Engineer: The target is a CENP-V/GFA domain-containing protein from Nocardia, or possibly one domain of it. The site is mostly loops, with some helix and strand residues, and the binder is an antibody Fv.

Target: MNGGCLCGNIRFSASGEPDFPHLCSCAHCQRLSGAPVMSWVSFPEEGFVWTGPGGEPTWFETFPQICRGFCAKCGSSVASKGDETGLIGVTITALDDHAGLVPVKQSFAHNAVPWLAPLG

Starting design: VH: EVQLVQSGAEVKKPGASVKVSCKASGYTKTSYLIHWVRQAPGQGLEWIGYINTKKGKTTYRRKFQGRVTMTADTSTSTVYMELSSLRSEDTAVYYCARGDVHFSYLGYWGQGTLVTVSS VL: DVQVTQSPSSLSASVGDRVTITCRSSQSPNDIGGIMTISWYLHKPGKAPQLLIYEVSSRASGVPDRFSGSGSGTDFTLTISSLQPEDFATYYCQQEKDGTYTFGQGTKVEIK

Modelled complex:
């Protein structure tokens, strides 16, 4: 599966099976996106490559061992990774084709804004 | 169908080391976390740390840093926890538990291994 | 290290009673940019702990509706709406923050 940021500077290709499509309403996801939820899906690090002219996104460490990747040119949030997981997360909407990636859960639903019902 | 089977009870003297095994079986992903949690007599649960079974990366609670070593043998789906420089306060039931790389809870637990440290 | 304190340490109750157990983290999620979550476990002597609630309020598979979790910030609650004979056990909250797991000291629920 292929995807990237809005401007095309950051692109990726993932050949492994997608894992755990979900929504997240944690405080970091809300602040980093400006949206009430973000959407995520993970891929094995094996077979995941950065293919765009910008190489890897800019990484910002949100917790020890956990980083969020964004495009420094257009600001798109595209990725998340942790050192111990063996997985790399991408935003579902960064994928060129995400029709089959239906979120199965909303993480941190207890932290969701009161004006938008969380995924049930 | 996920099962965690631990090695049997151990009796050790102060100053020795103990190595407890935890074998995972059932239908599992290739990458998961194995946590170790202990309970001393009359005490609550105490988290020791975890190991990522594929990457071998470990995270230990600060209290145990330097005394605990966790290793994984992927060919046998077995994780080991070794605790050194044993003291009587290390007498406890030691549990392994399976964590998930996506969730922060411990959904599957081993049966526990009693480790007794006595002179 | 982060401390997680449960209240009460023990309680006596009758079958059918509403039971409430609280869990407080010593560490504010807002001050260190941290995101934390709370899980609740039931533990009986001679058995492995059993997950009841994860991510503050989600029931684990097979857990009866009488168990519920709530809370935010540093204060969290497990509620048993109508205590049953099989619910006499020790309950633990468990915090996860930044890859570190911390259990509360436990709350023993005894038959009155």
């Amino acid at each position: 599966m292929n995807g990237g940021c809005l401007c095309g500077n950051i692109r990726f290709s993932a050949s492994g099976e997608p894992d755990f499509p979900h929504l997240c309403s944690c405080a970091h996801c809300q602040r980093l996106s400006g949206a009430p939820v973000m959407s995520w899906v993970s891929f094995p690090e094996e077979g995941f490559v950065w293919t765009g002219p910008g190489g890897e996104p800019t990484w910002f460490e949100t917790f020890p061992q956990i980083c969020r990747g964004f495009c420094a040119k257009c600001g798109s949030s595209v990725a998340s990774k942790g050192d111990e997981t063996g997985l790399i997360g991408v935003t579902i909407t960064a994928l060129d084709d995400h029709a089959g990636l239906v979120p199965v859960k909303q993480s941190f639903a207890h932290n969701a804004v009161p004006w938008l019902a969380p995924l049930g | 169908e996920v099962q965690l089977v631990q090695s049997g009870a151990e009796v050790k003297k102060p100053g020795a080391s103990v190595k407890v095994s935890c074998k995972a079986s059932g239908y599992t992903k290739t990458s998961y976390l194995i946590h170790w949690v202990r309970q001393a007599p009359g005490q609550g649960l105490e988290w020791i740390g975890y190991i990522n079974t594929k990457k071998g990366k470990t995270t230990y609670r600060r209290k145990f840093q330097g005394r605990v070593t966790m290793t994984a043998d992927t060919s046998t789906s077995t994780v080991y926890m070794e605790l050194s420089s044993l003291r009587s306060e290390d007498t406890a039931v030691y549990y392994c538990a399976r964590g998930d790389v996506h969730f922060s809870y411990l959904g599957y637990w081993g049966q526990g291994t009693l480790v007794t440290v006595s002179s | 290290d982060v401390q997680v304190t449960q209240s009460p340490s023990s309680l006596s109750a009758s079958v059918g009673d509403r039971v409430t157990i609280t869990c407080r983290s010593s560490q504010s999620p807002n001050d260190i940019g941290g995101i934390m979550t709370i899980s609740w476990y039931l533990h009986k002597p001679g058995k492995a702990p059993q997950l009841l609630i994860y991510e503050v309020s989600s029931r684990a598979s097979g857990v009866p509706d009488r168990f519920s979790g709530s809370g935010s910030g540093t204060d969290f609650t497990l509620t048993i709406s109508s205590l049953q004979p099989e619910d006499f056990a020790t309950y633990y909250c468990q915090q996860e923050k930044d890859g570190t797991y911390t259990f509360g000291q436990g709350t023993k629920v005894e038959i009155k």

Analyst: Each verdict rests on scoring a predicted interface, so structures and outcomes alike are computed, not measured. Numbering is sequential along each chain. Binder residues are marked heavy or light; the rest are the target's.

Engineer: What comes of heavy lysine 54 to arginine with heavy histidine 102 to tyrosine?

Analyst: The pair scores above the start and becomes the current lead. In CDR-H2, heavy Arg54 forms a salt bridge with Glu45 that lysine lacks. In CDR-H3, heavy Tyr102 keeps the Asp19 hydrogen bond and Phe20 contact, and its larger ring also reaches Ser42 and Leu87. Either edit could be responsible.

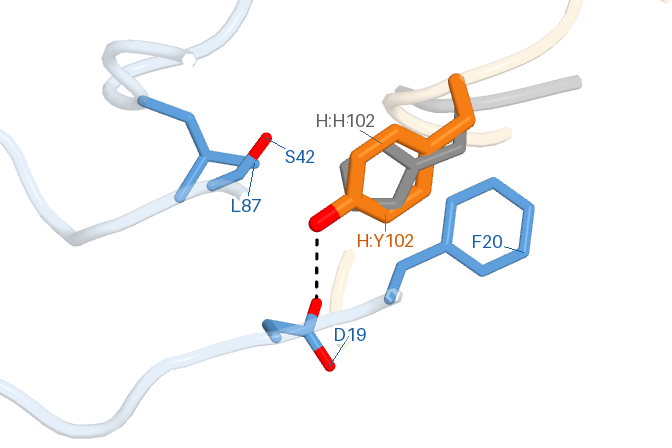
Heavy histidine 102 to tyrosine, old side chain gray and new orange, with target Asp19, Phe20, Ser42 and Leu87 in blue. These views use one predicted model apiece and draw its polar contacts as dashes; a bond that most other predictions lack is treated as absent in the text.

Engineer: And light methionine 36 to glycine with light aspartate 98 to asparagine?

Analyst: Predicted affinity is lower. Glycine gives up a faint His110 contact and may loosen CDR-L1, while the CDR-L3 edit removes a charge and trades Pro64 for Phe63.

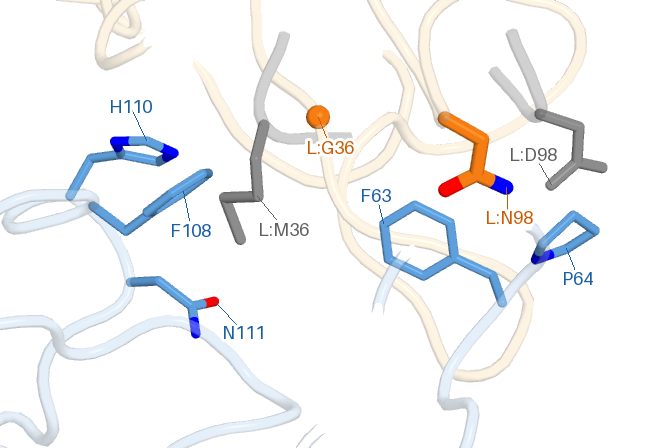
Light methionine 36 to glycine and aspartate 98 to asparagine, with target Phe63, Pro64, Phe108 and His110.

Engineer: What about heavy lysine 55 to asparagine with light methionine 36 to serine?

Analyst: This scores below the current lead. Heavy Asn55 swaps a marginal Asp83 contact for a hydrogen bond to Glu84's backbone, but light Ser36 no longer grazes His110. Both trials shortening that methionine suggest its bulk helps here, though neither isolates it.

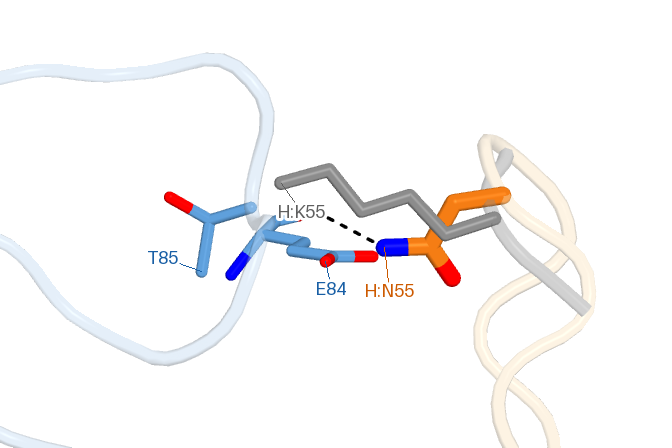
Heavy lysine 55 to asparagine near target Glu84 and Thr85, with the old binder overlaid on the new pose.

Engineer: Heavy tyrosine 32 to asparagine, plus heavy tyrosine 102 to histidine?

Analyst: Predicted affinity is essentially unchanged, so neither is kept. In CDR-H1, heavy Asn32 adds a hydrogen bond to Glu84's backbone but leaves Thr85 and Gly86. Heavy His102 loses Ser42 and Leu87. Gains and losses may cancel.

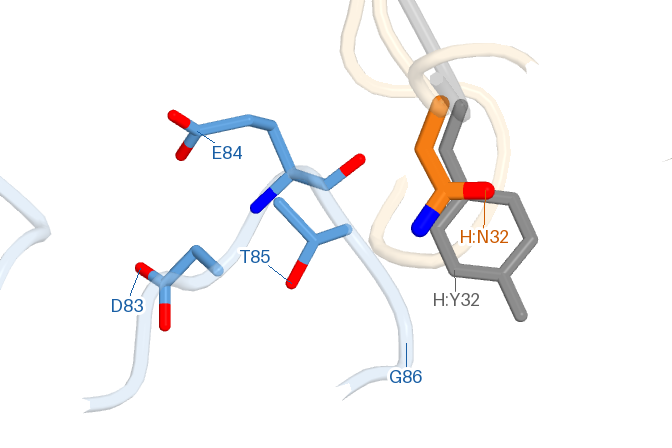
Heavy tyrosine 32 to asparagine, with target Glu84, Thr85 and Gly86.

Engineer: How do heavy lysine 29 to arginine and heavy phenylalanine 103 to leucine fare?

Analyst: They score far below the current lead, and the complex cannot be modelled reliably. Beforehand, heavy Lys29 pairs with Asp19, and heavy Phe103 lies against Phe20 and Lys105. Arginine preserves the charge, so the lost aromatic ring is the likelier, unproven cause.

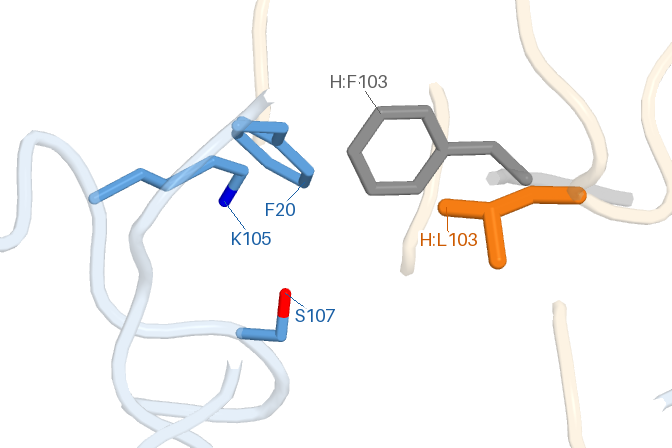
Heavy phenylalanine 103 to leucine, placed on the earlier pose beside target Phe20, Lys105 and Ser107.

Engineer: And heavy lysine 29 to asparagine with heavy serine 31 to tyrosine?

Analyst: They score about level with the current lead, which stays. The Asp19 salt bridge disappears, while heavy Tyr31 reaches Leu87 and heavy Arg54 gains a bridge to Glu46, perhaps compensating.

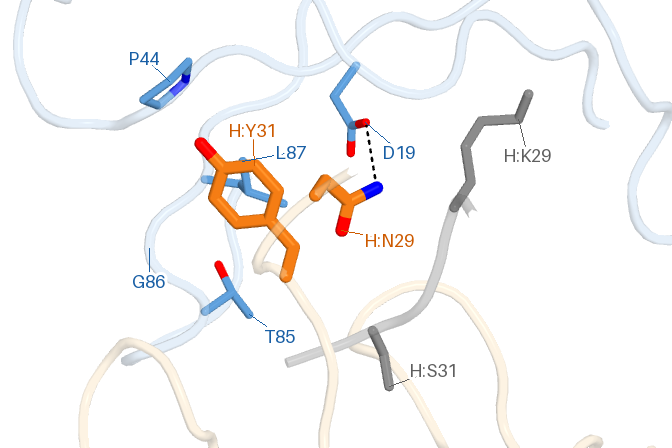
Heavy lysine 29 to asparagine and serine 31 to tyrosine, overlaid on the new pose near target Asp19 and Leu87.

Engineer: What about heavy tyrosine 32 to asparagine with light glycine 99 to arginine?

Analyst: Predicted affinity is higher, making this the current lead. Where glycine has no stable contact, light Arg99 extends from CDR-L3 along Phe63 and Ile66 and forms a salt bridge with Glu84. Heavy Asn32 again bonds to Glu84's backbone. Holding that acidic loop from both chains plausibly explains the gain.

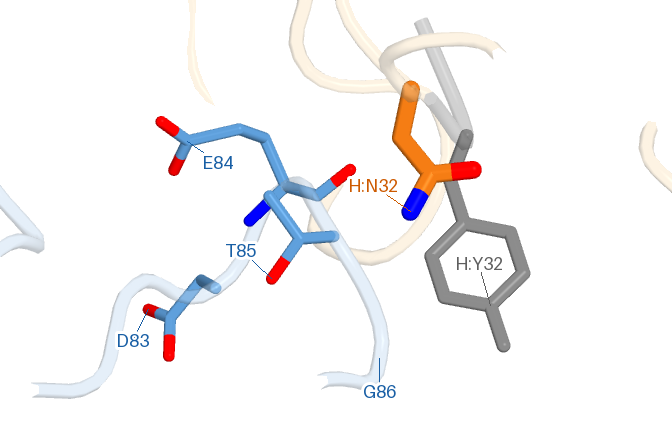
Heavy tyrosine 32 to asparagine, beside target Asp83, Glu84, Thr85 and Gly86.

Engineer: Light isoleucine 35 to methionine, with light methionine 36 to glycine?

Analyst: Predicted affinity holds steady, and neither carries forward. Light Met35 retains Cys26, His28 and Phe63 but loses Phe108. A backbone hydrogen bond to His110 passes from light position 36 to light Glu55, so methionine at 36 appears dispensable in some settings.

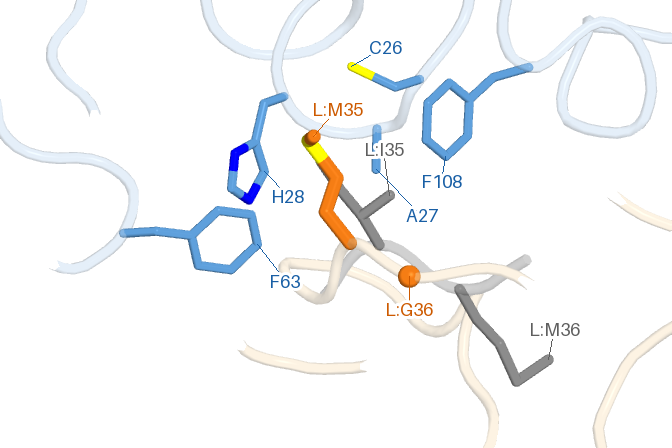
Light isoleucine 35 to methionine and methionine 36 to glycine, with target Cys26, His28, Phe63 and Phe108.

Engineer: What follows heavy tyrosine 102 to valine with light valine 56 to alanine?

Analyst: Much lower predicted affinity, with no trustworthy placement of the binder. Valine cannot supply tyrosine's side-chain hydrogen bonding or broad ring near Asp19 and Phe20, and alanine in CDR-L2 offers His110 less surface. Either loss could matter.

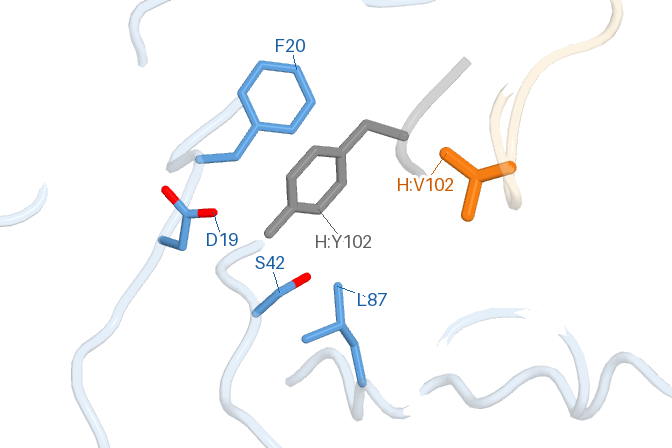
Heavy tyrosine 102 to valine, placed on the earlier pose with target Asp19, Phe20, Ser42 and Leu87.

Engineer: And heavy asparagine 52 to glutamate with light glutamate 55 to tryptophan?

Analyst: That scores far below the current lead, and its docking is uncertain. Heavy Asn52 bonds to Gln65 and touches Glu84, which might repel a glutamate. Light Glu55 pairs with Lys105 and bonds to Phe108's backbone, a role that bulky, uncharged tryptophan probably cannot fill.

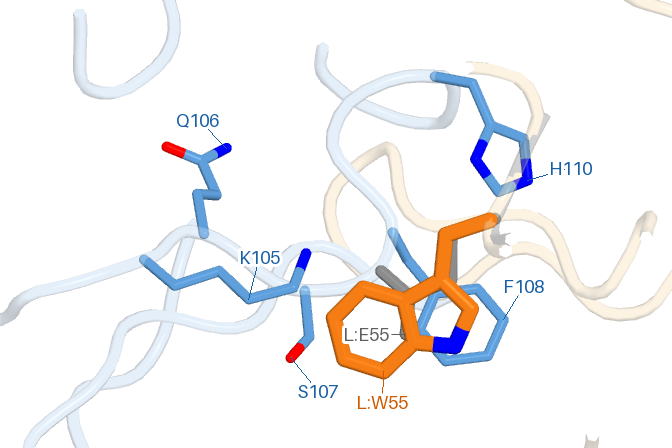
Light glutamate 55 to tryptophan, placed on the earlier pose near target Lys105, Ser107 and Phe108.

Engineer: Heavy serine 104 to arginine, plus light isoleucine 35 to glutamine?

Analyst: This scores above the current lead and replaces it. Light Gln35 keeps Cys26, His28 and Phe63, exchanging Phe108 for Ala27. Heavy Arg104 only brushes Phe63, where serine has no lasting contact. These small shifts don't clearly explain the gain.

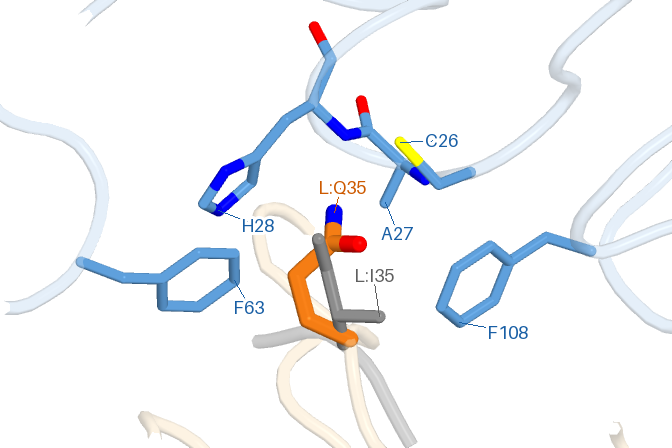
Light isoleucine 35 to glutamine, with target Cys26, Ala27, His28, Phe63 and Phe108.

Engineer: How about heavy arginine 54 to histidine with light aspartate 31 to glutamate?

Analyst: Predicted affinity is far lower. The shorter, mostly neutral histidine loses the Glu45 salt bridge, and heavy Asn32 lets go of Glu84. Light position 31 makes no steady contact either way, which points tentatively to the heavy edit.

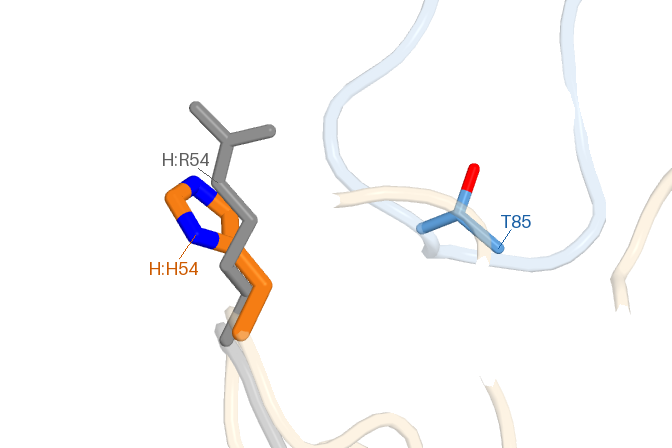
Heavy arginine 54 to histidine, overlaid on the new pose near target Thr85.

Engineer: And light isoleucine 32 to valine with light glycine 33 to proline?

Analyst: They score below the current lead. Light Val32 still meets Arg31, and light Gln35 gains hydrogen bonds to the Ala27 and His28 backbone, but heavy Val101 loses Leu87. Proline may restrict CDR-L1 unfavorably.

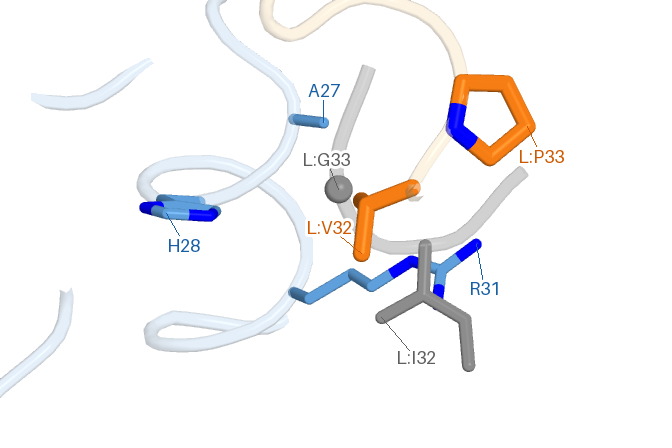
Light isoleucine 32 to valine and glycine 33 to proline, with target Ala27, His28 and Arg31.

Engineer: What of light proline 29 to isoleucine with light glycine 33 to proline?

Analyst: Again predicted affinity is lower. Neither residue at light position 29 engages the target steadily, and light Pro33 merely skims Ala27 and Arg31. The shared edit suggests glycine's flexibility matters, without proving it.

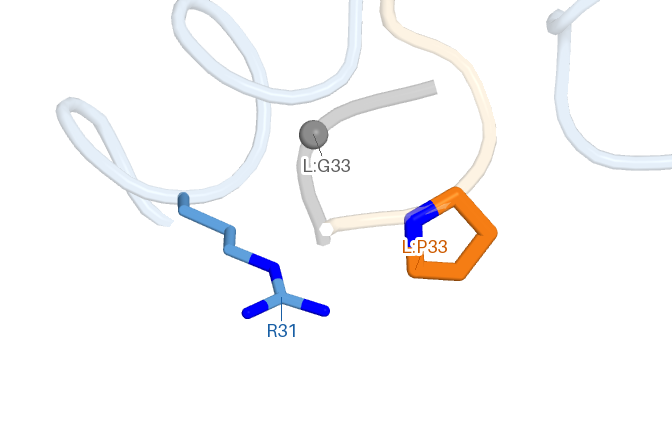
Light glycine 33 to proline, overlaid on the new pose near target Arg31.

Engineer: Light serine 58 to leucine, with light aspartate 98 to valine?

Analyst: The variant scores below the current lead. Leucine lacks the hydroxyl for bonding to Lys105, light Tyr54 also loses that lysine, and heavy Asn52 loses its Gln65 bond. Light Val98 touches Pro64 as well as Phe63, apparently too little to compensate.

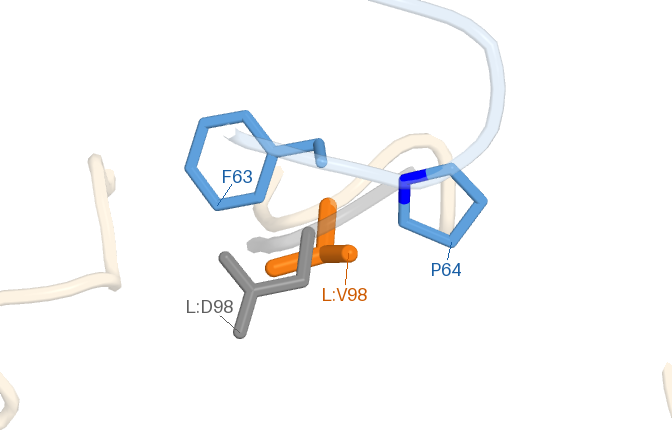
Light aspartate 98 to valine, with target Phe63 and Pro64.

Engineer: And heavy asparagine 32 to leucine with light aspartate 98 to serine?

Analyst: Predicted affinity is much lower. Nonpolar heavy Leu32 loses the Glu84 hydrogen bonds, heavy Lys29 leaves Asp19, and light Ser98 scarcely reaches Phe63. New bonds from heavy Ser31 and heavy Asn52 to the target backbone seem insufficient.

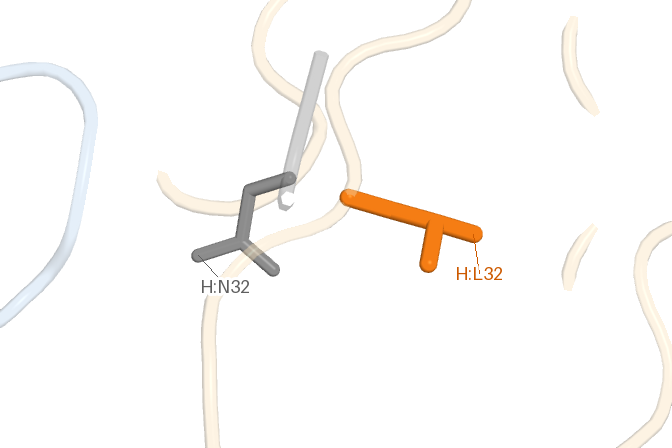
Heavy asparagine 32 to leucine, with the old binder overlaid on the new pose.

Engineer: Which design is best overall?

Analyst: The one carrying heavy Asn32, Arg54, Tyr102 and Arg104, with light Gln35 and Arg99. It scores far above the start, and its predicted interface is moderately confident.

Final design: VH: EVQLVQSGAEVKKPGASVKVSCKASGYTKTSNLIHWVRQAPGQGLEWIGYINTRKGKTTYRRKFQGRVTMTADTSTSTVYMELSSLRSEDTAVYYCARGDVYFRYLGYWGQGTLVTVSS VL: DVQVTQSPSSLSASVGDRVTITCRSSQSPNDIGGQMTISWYLHKPGKAPQLLIYEVSSRASGVPDRFSGSGSGTDFTLTISSLQPEDFATYYCQQEKDRTYTFGQGTKVEIK

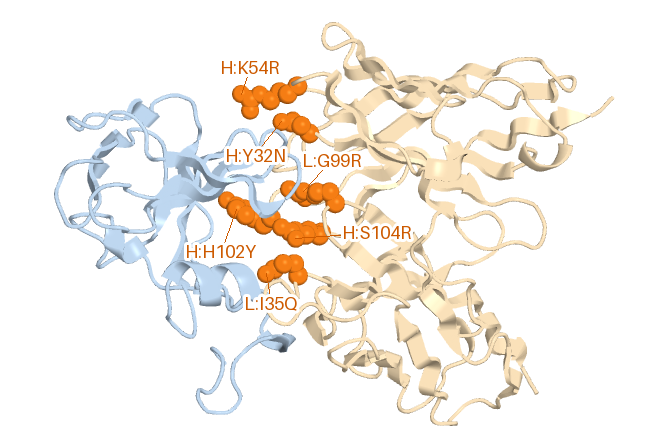
The final complex, target pale blue and binder pale orange, with side chains that differ from the start as orange spheres.

Engineer: So what does this target want?

Analyst: With edits always paired, individual roles are inferred. The predictions favor complementary charges: heavy Arg54 for Glu45, light Arg99 for Glu84, and light Glu55 for Lys105. They favor small hydrogen-bonding side chains at heavy 32, heavy 52 and light 58, and aromatic rings at heavy 102 and 103 against Phe20. Light 35 accepts polar or nonpolar side chains that reach Cys26, His28 and Phe63. They disfavor removing those charges or rings, putting leucine at heavy 32 or light 58, and stiffening light 33 with proline.